# Mutating a minibinder against acetylglutamate kinase

The target is acetylglutamate kinase from Alphaproteobacteria.

Target sequence: MGNSLSMSDYGLPPGLNDIAALAERALHEIPLGQFPSIRELTIAVEDSPDDDMLAELGLSSPWELTGLYKGIPLDQRGIAEWGQEPDQVVLFREPILLEWIESGESLPDLVRTVLIHEIAHHFGFTDEQIEALEQKTRDGAARH

Starting binder: PRLHPFNPGNGDSPYGRLSDDFRRAFLARFRRIDATVPPSDPETRDRLRSEVVADGRRVLAAQ

Backbone model:
């Protein structure tokens, strides 16, 4: 019996580099023109959030956090950006794997959703605006 | 930061069907594959990872 389970609707099971590649692809599909001041954004993938990060966010389990935006606050960006590293979104593979296996969602769609949420939340979008952005990105992906 | 549906409210998530022991074992298998299969052999890596996913999905379907 072959593997009859389809993850991500036919694709490779994810390692760290696989999730990074999915995230880079998703980044090119996000309408970044809706976000003021994005100059450069990098993506990193790690296995799990560390304890300091969980404590700062008030979380008790590393499996609760699928991603995080690391960057200079918008009100400091104009001065602090000279010589600074690009902003970064960190995706956490282990929470993503657990959500993926339990939800039945395709992995590319899940990664896109996490990425959109972190970027939009950092720039102050409301939950309603984030939902709208997710729908636009899904529609854009379908047009390709 | 995004808290994925696993955490907010637990409404539609089947999260409660997986024990913490299952989660740890499932993830440990991925870590083992990453640690033991050389980068020059992606076919073996992908096959073993697929087996881990299939096993996990089978457990979920049996509940």
């Amino acid at each position: 019996m072959g593997n009859s389970l389809s993850m991500s609707d036919y694709g490779l099971p994810p390692g760290l580099n696989d999730i990074a590649a999915l995230a880079e692809r998703a980044l090119h599909e996000i309408p970044l023109g809706q976000f003021p001041s994005i100059r450069e954004l990098t993506i990193a993938v790690e296995d799990s959030p560390d304890d300091d990060m969980l404590a700062e966010l008030g979380l008790s389990s590393p499996w609760e956090l699928t991603g995080l935006y690391k960057g200079i606050p918008l009100d400091q960006r104009g001065i602090a950006e000279w010589g600074q590293e690009p902003d970064q979104v960190v995706l956490f593979r282990e929470p993503i794997l657990l959500e993926w296996i339990e939800s039945g969602e395709s992995l590319p769609d899940l990664v896109r959703t996490v990425l959109i949420h972190e970027i939009a939340h950092h720039f102050g979008f409301t939950d309603e605006q984030i939902e709208a952005l997710e729908q636009k990105t899904r529609d854009g992906a379908a047009r390709h | 930061p995004r808290l994925h549906p696993f955490n907010p409210g637990n409404g539609d998530s089947p999260y409660g069907r997986l024990s913490d022991d299952f989660r740890r074992a499932f993830l440990a298998r991925f870590r083992r594959i990453d640690a033991t299969v050389p980068p020059s052999d992606p076919e073996t890596r992908d096959r073993l990872r697929s087996e881990v996913v299939a096993d996990g999905r089978r457990v979920l379907a049996a509940q």

All structures and binding effects described here are predicted by computer, not measured.

## Step 1: R2A, L3E, F6H, E51D

In the binder's opening loop, Arg2 lies against target Val114, His117 and Glu118, and Leu3 against target Leu59. Binder Phe6 and Glu51 have no lasting contacts. Predicted binding is weaker, so the starting design remains the incumbent, the best so far. The variant has no reliable bound structure, leaving the cause unclear.

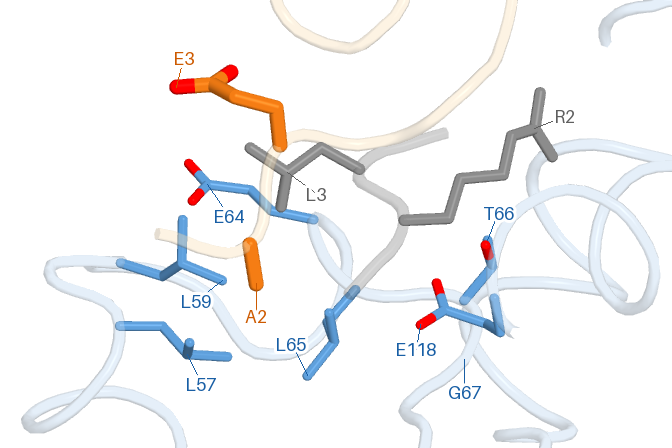
R2A and L3E near target Leu59 and Glu118, with old side chains gray, new ones orange and target residues blue. Only one of the repeated predictions is pictured each time, with dashes for its possible hydrogen bonds; a bond that most other predictions lack is treated as absent in the text.

## Step 2: F30Y, D46P

Binder Phe30, in helix 1, touches target Leu97, while Asp46, in helix 2, touches target Leu12. The pair is predicted to be harmful and is dropped. No dependable placement emerges, though burying a hydroxyl or putting proline in a helix could each be costly.

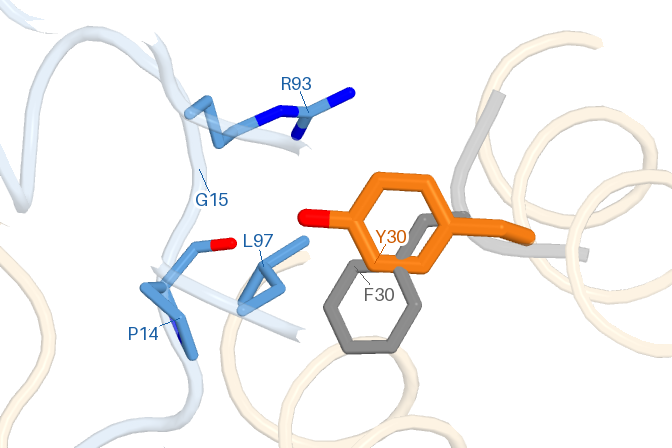
F30Y near target Pro14, Arg93 and Leu97.

## Step 3: L3Y, S50V

Binder Leu3 rests on target Leu59, and Ser50 grazes target Pro13. Enlarging both weakens predicted binding, and the incumbent stays. The modelled complex is too uncertain to show why.

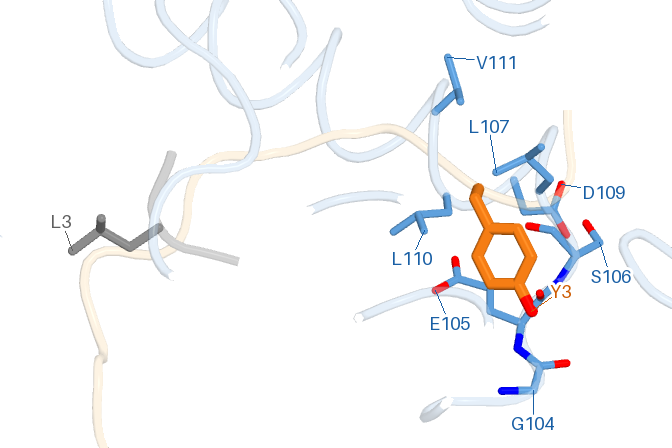
L3Y near target Leu107, Leu110 and Val111.

## Step 4: R49Y

Arg49, in binder helix 2, touches target Pro13 but sits near another positive charge, target Arg93. Predicted binding is much stronger, and this variant becomes the incumbent.

Tyr49 lies against target Pro14, Leu97 and Trp100 and hydrogen-bonds to Arg93. The likely benefit is twofold: repulsion gives way to a hydrogen bond, and a ring covers nonpolar surface. The binder also shifts, bringing its Phe30, Arg45 and Arg57 onto target Ile101, Pro13 and Gly104 respectively, while its Asp46 leaves target Leu12.

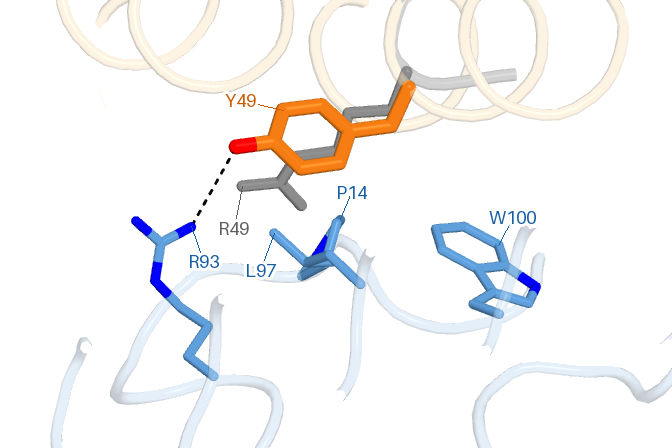
R49Y among target Pro14, Arg93, Leu97 and Trp100.

## Step 5: P8L

Pro8, in the binder's loop, has no stable target partner. The mutation is predicted to be harmful and is discarded. Leucine finds no partner either, so contacts offer no explanation; proline's rigidity may help shape the loop.

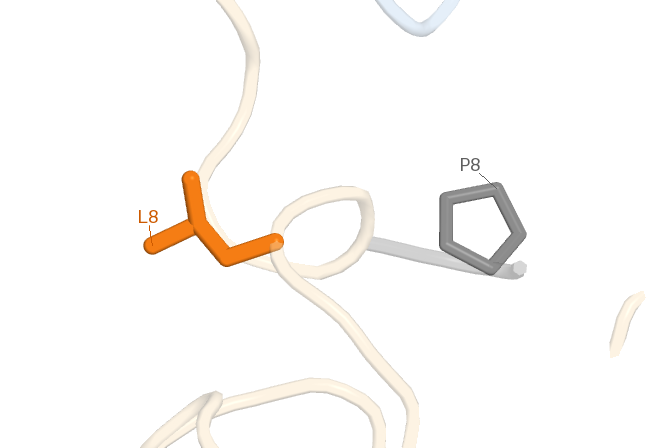
P8L, with no target residue close enough to draw.

## Step 6: R23K

Arg23, in binder helix 1, leans on target Trp63 and Leu98. Predicted binding is far weaker with lysine, so the incumbent stands. Lys23 keeps the same charge and neighbours, leaving the size of the loss unexplained.

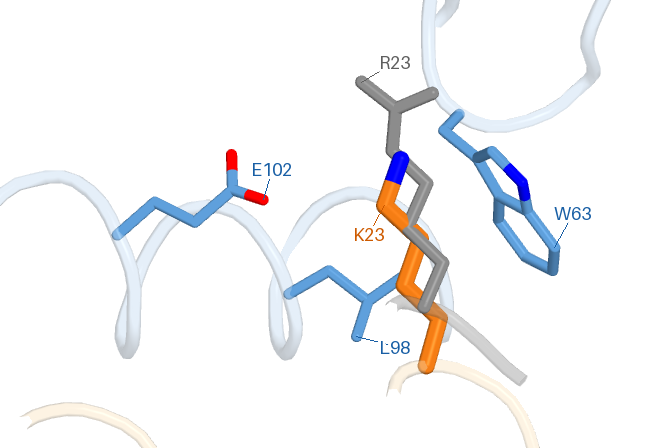
R23K beside target Trp63, Leu98 and Glu102.

## Step 7: Y15E

The binder's loop residue Tyr15 touches target Glu102. The change is predicted to be harmless but brings no gain and is not kept. Glu15 loses the contact, while binder Arg17 forms a salt bridge with Glu102, perhaps compensating.

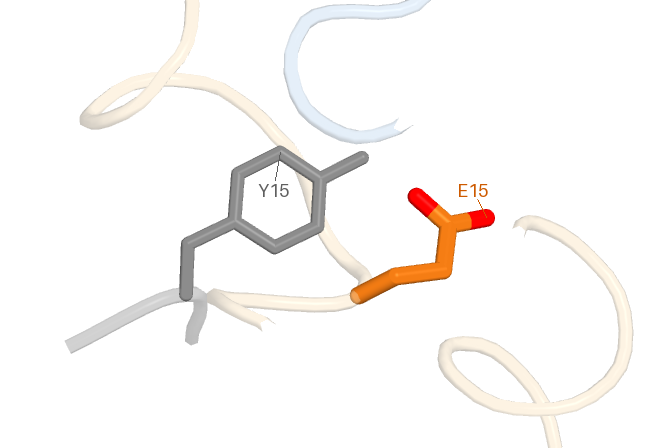
Y15E, with no target residue within drawing range.

## Step 8: F22E, R23K

Binder Phe22 makes no persistent target contact, while Arg23 rests on target Trp63 and Leu98. Together the mutations are predicted to be helpful, and both enter the incumbent.

Lys23 retains those contacts, and both it and binder Arg17 form salt bridges with target Glu102. Since R23K alone was strongly unfavorable, F22E makes the difference in this pairing. Glu22 itself stays off the target, so it probably acts indirectly, perhaps by repositioning nearby positive side chains.

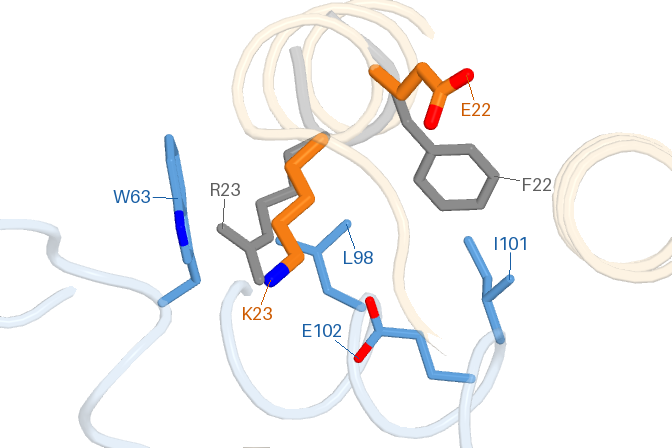
R23K and F22E, with target Trp63, Leu98, Ile101 and Glu102.

## Step 9: L3W, L27Y, P42L, R57Q

Binder Leu3 now touches target Leu57 and Leu68; Leu27 meets target Trp63, Glu94 and Leu98; and Pro42 meets target Pro13. Binder Arg57 hydrogen-bonds to the target backbone at Trp100 and Ile101. Predicted binding is much weaker, and all four are dropped.

Gln57 loses those bonds, Tyr27 leaves Leu98 and reaches target Ser48, Trp3 keeps only Leu57, and Leu42 loses contact. Any of these could contribute.

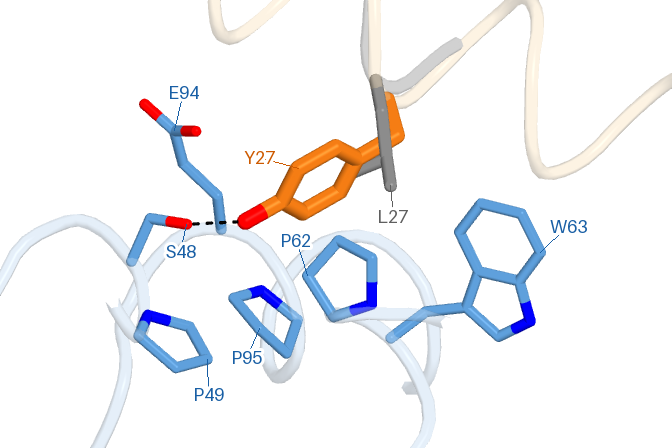
L27Y among target Ser48, Pro62, Trp63 and Glu94.

## Step 10: L3M, R31V, Y49F, L60S

Binder Leu3 touches target Leu57 and Leu68, Arg31 pairs with target Glu94, Tyr49 bonds to target Arg93, and Leu60 covers target Ile101 and Glu102. This set is predicted to be very harmful and is rejected. The binder cannot be placed with confidence. Valine cannot form the salt bridge, nor phenylalanine the hydrogen bond, but neither loss is isolated.

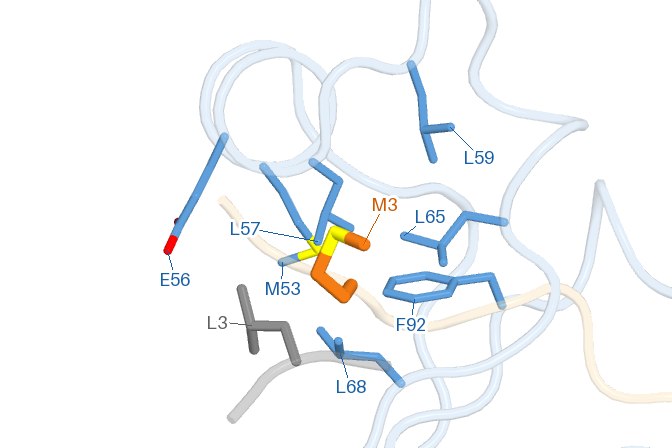
L3M near target Leu57, Leu59 and Leu68.

## Step 11: H4Q

His4, in the binder's loop, hydrogen-bonds to target His121. Predicted binding is essentially unchanged, so histidine stays. Gln4 preserves the bond and adds contacts with target Tyr69 and His122, suggesting that either polar side chain serves.

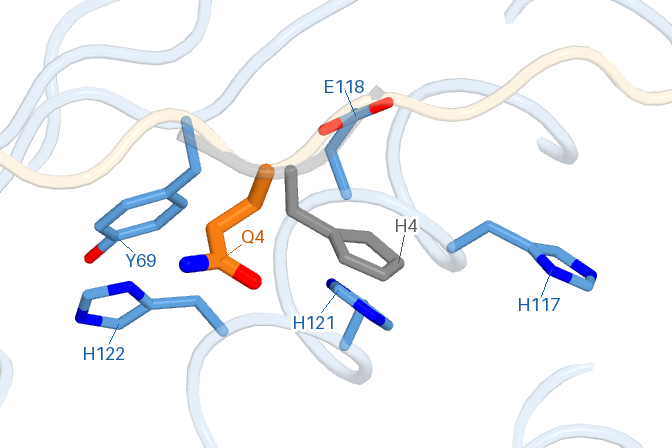
H4Q beside target Tyr69, His121 and His122.

## Step 12: S50N

Binder Ser50 only brushes target Ser6 and Met7. The swap is predicted to be harmless, without displacing the incumbent. Asn50 reaches target Trp100 while binder Asn7 leaves target Glu64, possibly an even trade.

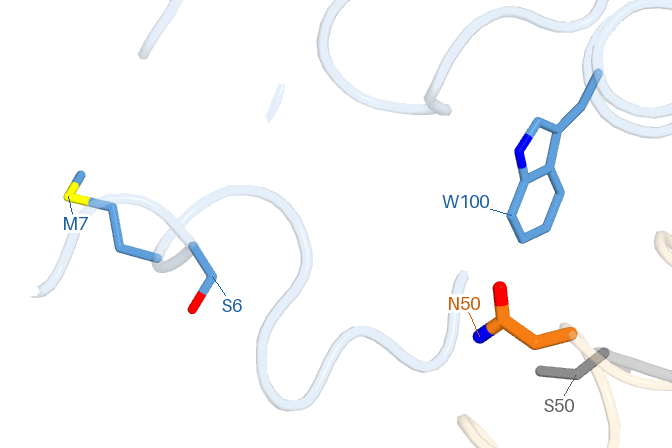
S50N near target Ser6, Met7 and Trp100.

## Step 13: F6I, L27H, R57M, L60I

Binder Phe6 now lies on target Thr113, Val114 and His117, its backbone bonding to Thr66 and Glu118. Binder Leu27 sits against target Trp63, Glu94 and Leu98, while Arg57 and Leu60 converge around target Ile101. Predicted binding is far weaker, and nothing carries forward. No trustworthy complex results; methionine's inability to replace arginine's hydrogen bonds is one plausible factor.

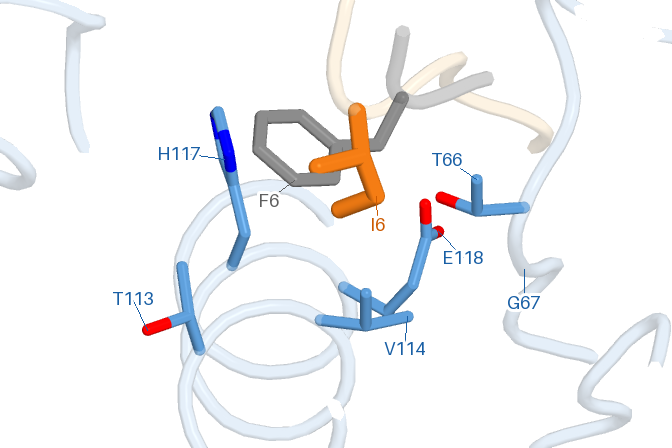
F6I near target Thr66, Val114 and His117.

## Step 14: F26E

Phe26, in binder helix 1, rests on target Ile101. Glutamate is predicted to be harmful here, so phenylalanine remains. Glu26 still touches Ile101, but a carboxylate prefers water and probably makes a poor partner for this hydrocarbon side chain.

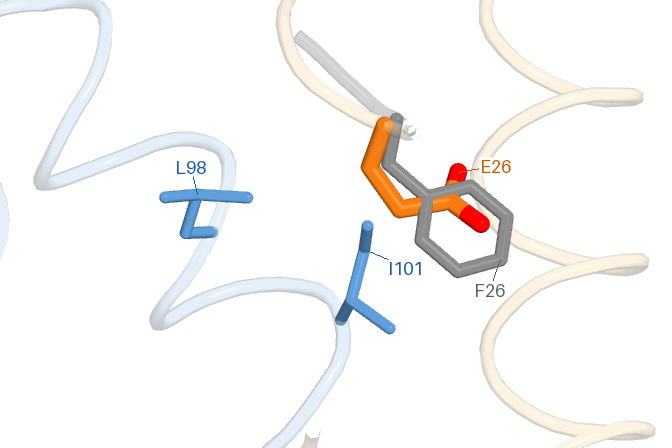
F26E beside target Leu98 and Ile101.

## Step 15: F6T, L27F

Binder Phe6 contacts the target around Thr66 and Val114, and Leu27 fits against target Trp63, Glu94 and Leu98. With both replaced, predicted binding is much weaker, and the incumbent holds.

Thr6 merely skims Thr66. Phe27 trades Leu98 for target Leu97, and binder Arg24 loses Trp63. The ring may fit poorly where leucine sat, though the two effects cannot be separated.

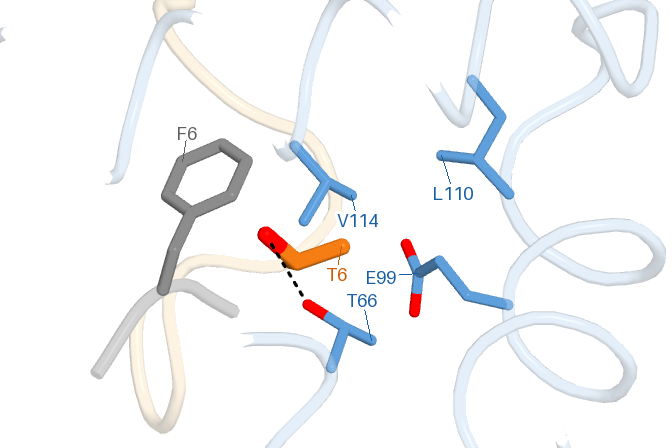
F6T near target Thr66 and Val114.

## Step 16: F6P, Y15E, P42H, S50N

Binder Phe6 has its contacts around target Thr66 and Val114, Tyr15 now lacks a partner, Pro42 touches target Pro13, and Ser50 grazes target Ser6 and Met7. Predicted binding is stronger, and all four mutations join the incumbent.

The binder shifts. Pro6 and Glu15 make no lasting contact, His42 keeps Pro13, and Asn50 brushes target Met7 and Trp100. These contacts do not explain the gain, and no single mutation can be credited. Phe6's contacts appear dispensable, at least in this combination.

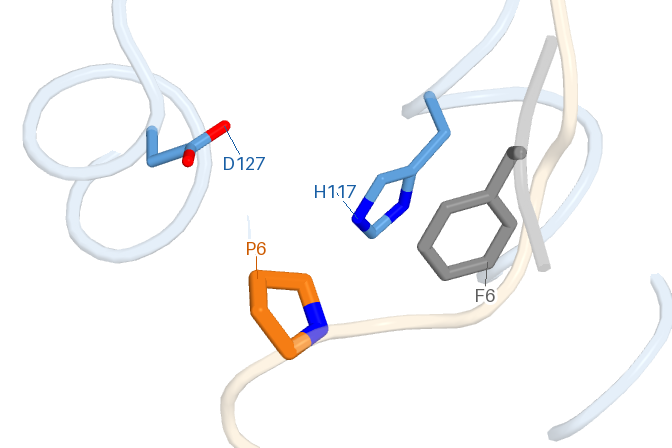
F6P with target His117 and Asp127.

## Step 17: L3N, L18H

Binder Leu3 now lightly touches target Thr113 and Val114. Binder Leu18 lies on target Ile101 and Glu102, bonding to the latter through its backbone. The pair is predicted to be very harmful and is set aside. Losing nonpolar surface may matter, but there is no reliable structure to check.

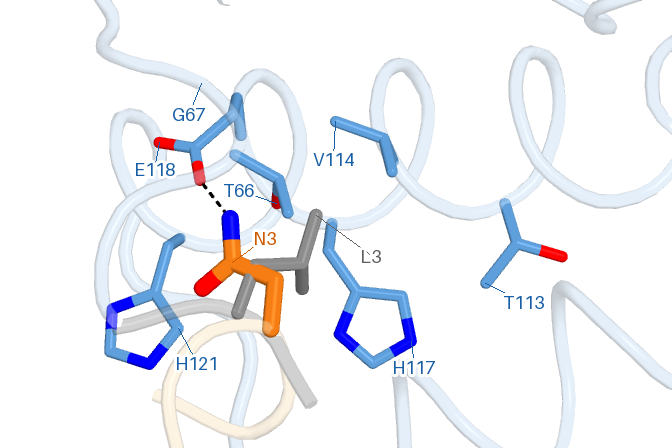
L3N near target Thr113, Val114 and His117.

## Step 18: L18H, R57H

Binder Leu18 covers target Ile101 and Glu102, while Arg57 bonds to the target backbone at Trp100, Ile101 and Glu105. Predicted binding is weaker, and neither mutation is kept.

In the shifted complex, His18 preserves leucine's contacts, but His57 loses the hydrogen bonds, and binder Lys23 and Leu60 slip off target Leu98 and Ile101 respectively. Histidine is probably too short to replace Arg57, though His18 may also contribute.

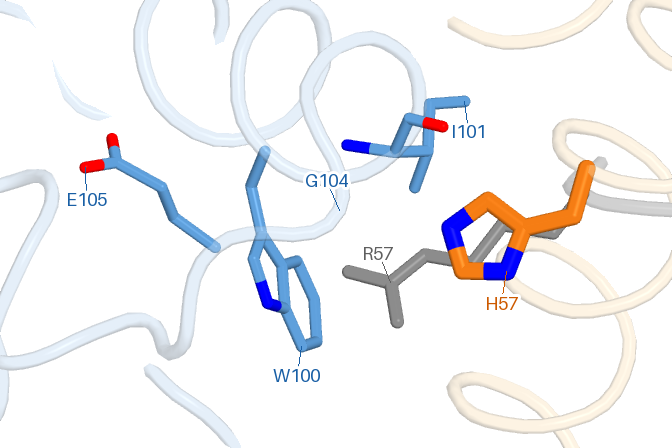
R57H beside target Trp100, Ile101, Gly104 and Glu105.

## The resulting design

The best design comes from step 16 and carries F6P, Y15E, F22E, R23K, P42H, R49Y and S50N. Its predicted binding is much stronger than the starting binder's, and its interface is modelled with confidence.

Final binder: PRLHPPNPGNGDSPEGRLSDDEKRAFLARFRRIDATVPPSDHETRDRLYNEVVADGRRVLAAQ

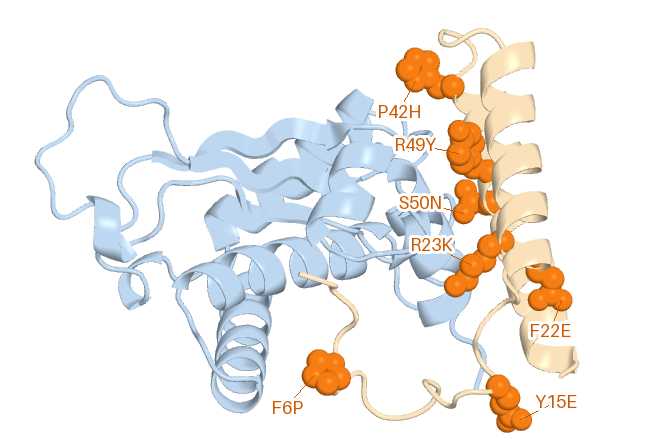
The final complex, with the target pale blue, the binder pale orange and mutated side chains as orange spheres.

## What this target wants from a binder

The predictions favor nonpolar side chains over target Trp63, Leu97, Leu98, Trp100 and Ile101, supplied by binder Leu18, Phe26, Leu27, Phe30, Val53 and Leu60. The clearest single gain is tyrosine at binder position 49, whose ring meets target Pro14 and Leu97 while it hydrogen-bonds to Arg93.

Around this core, they favor complementary charges: binder Arg17 and Lys23 with target Glu102, Arg31 with target Glu94, and Asp34 with target Arg93. Lys23 is favored only alongside Glu22. Binder position 57 seems to need a long hydrogen-bond donor such as arginine to reach the target backbone.

The predictions argue against a positive charge at binder position 49, a negative one at 26, and leucine in place of Pro8. Rings at 27 and replacements for Arg57 also look unfavorable, although these appear only in combination with other mutations.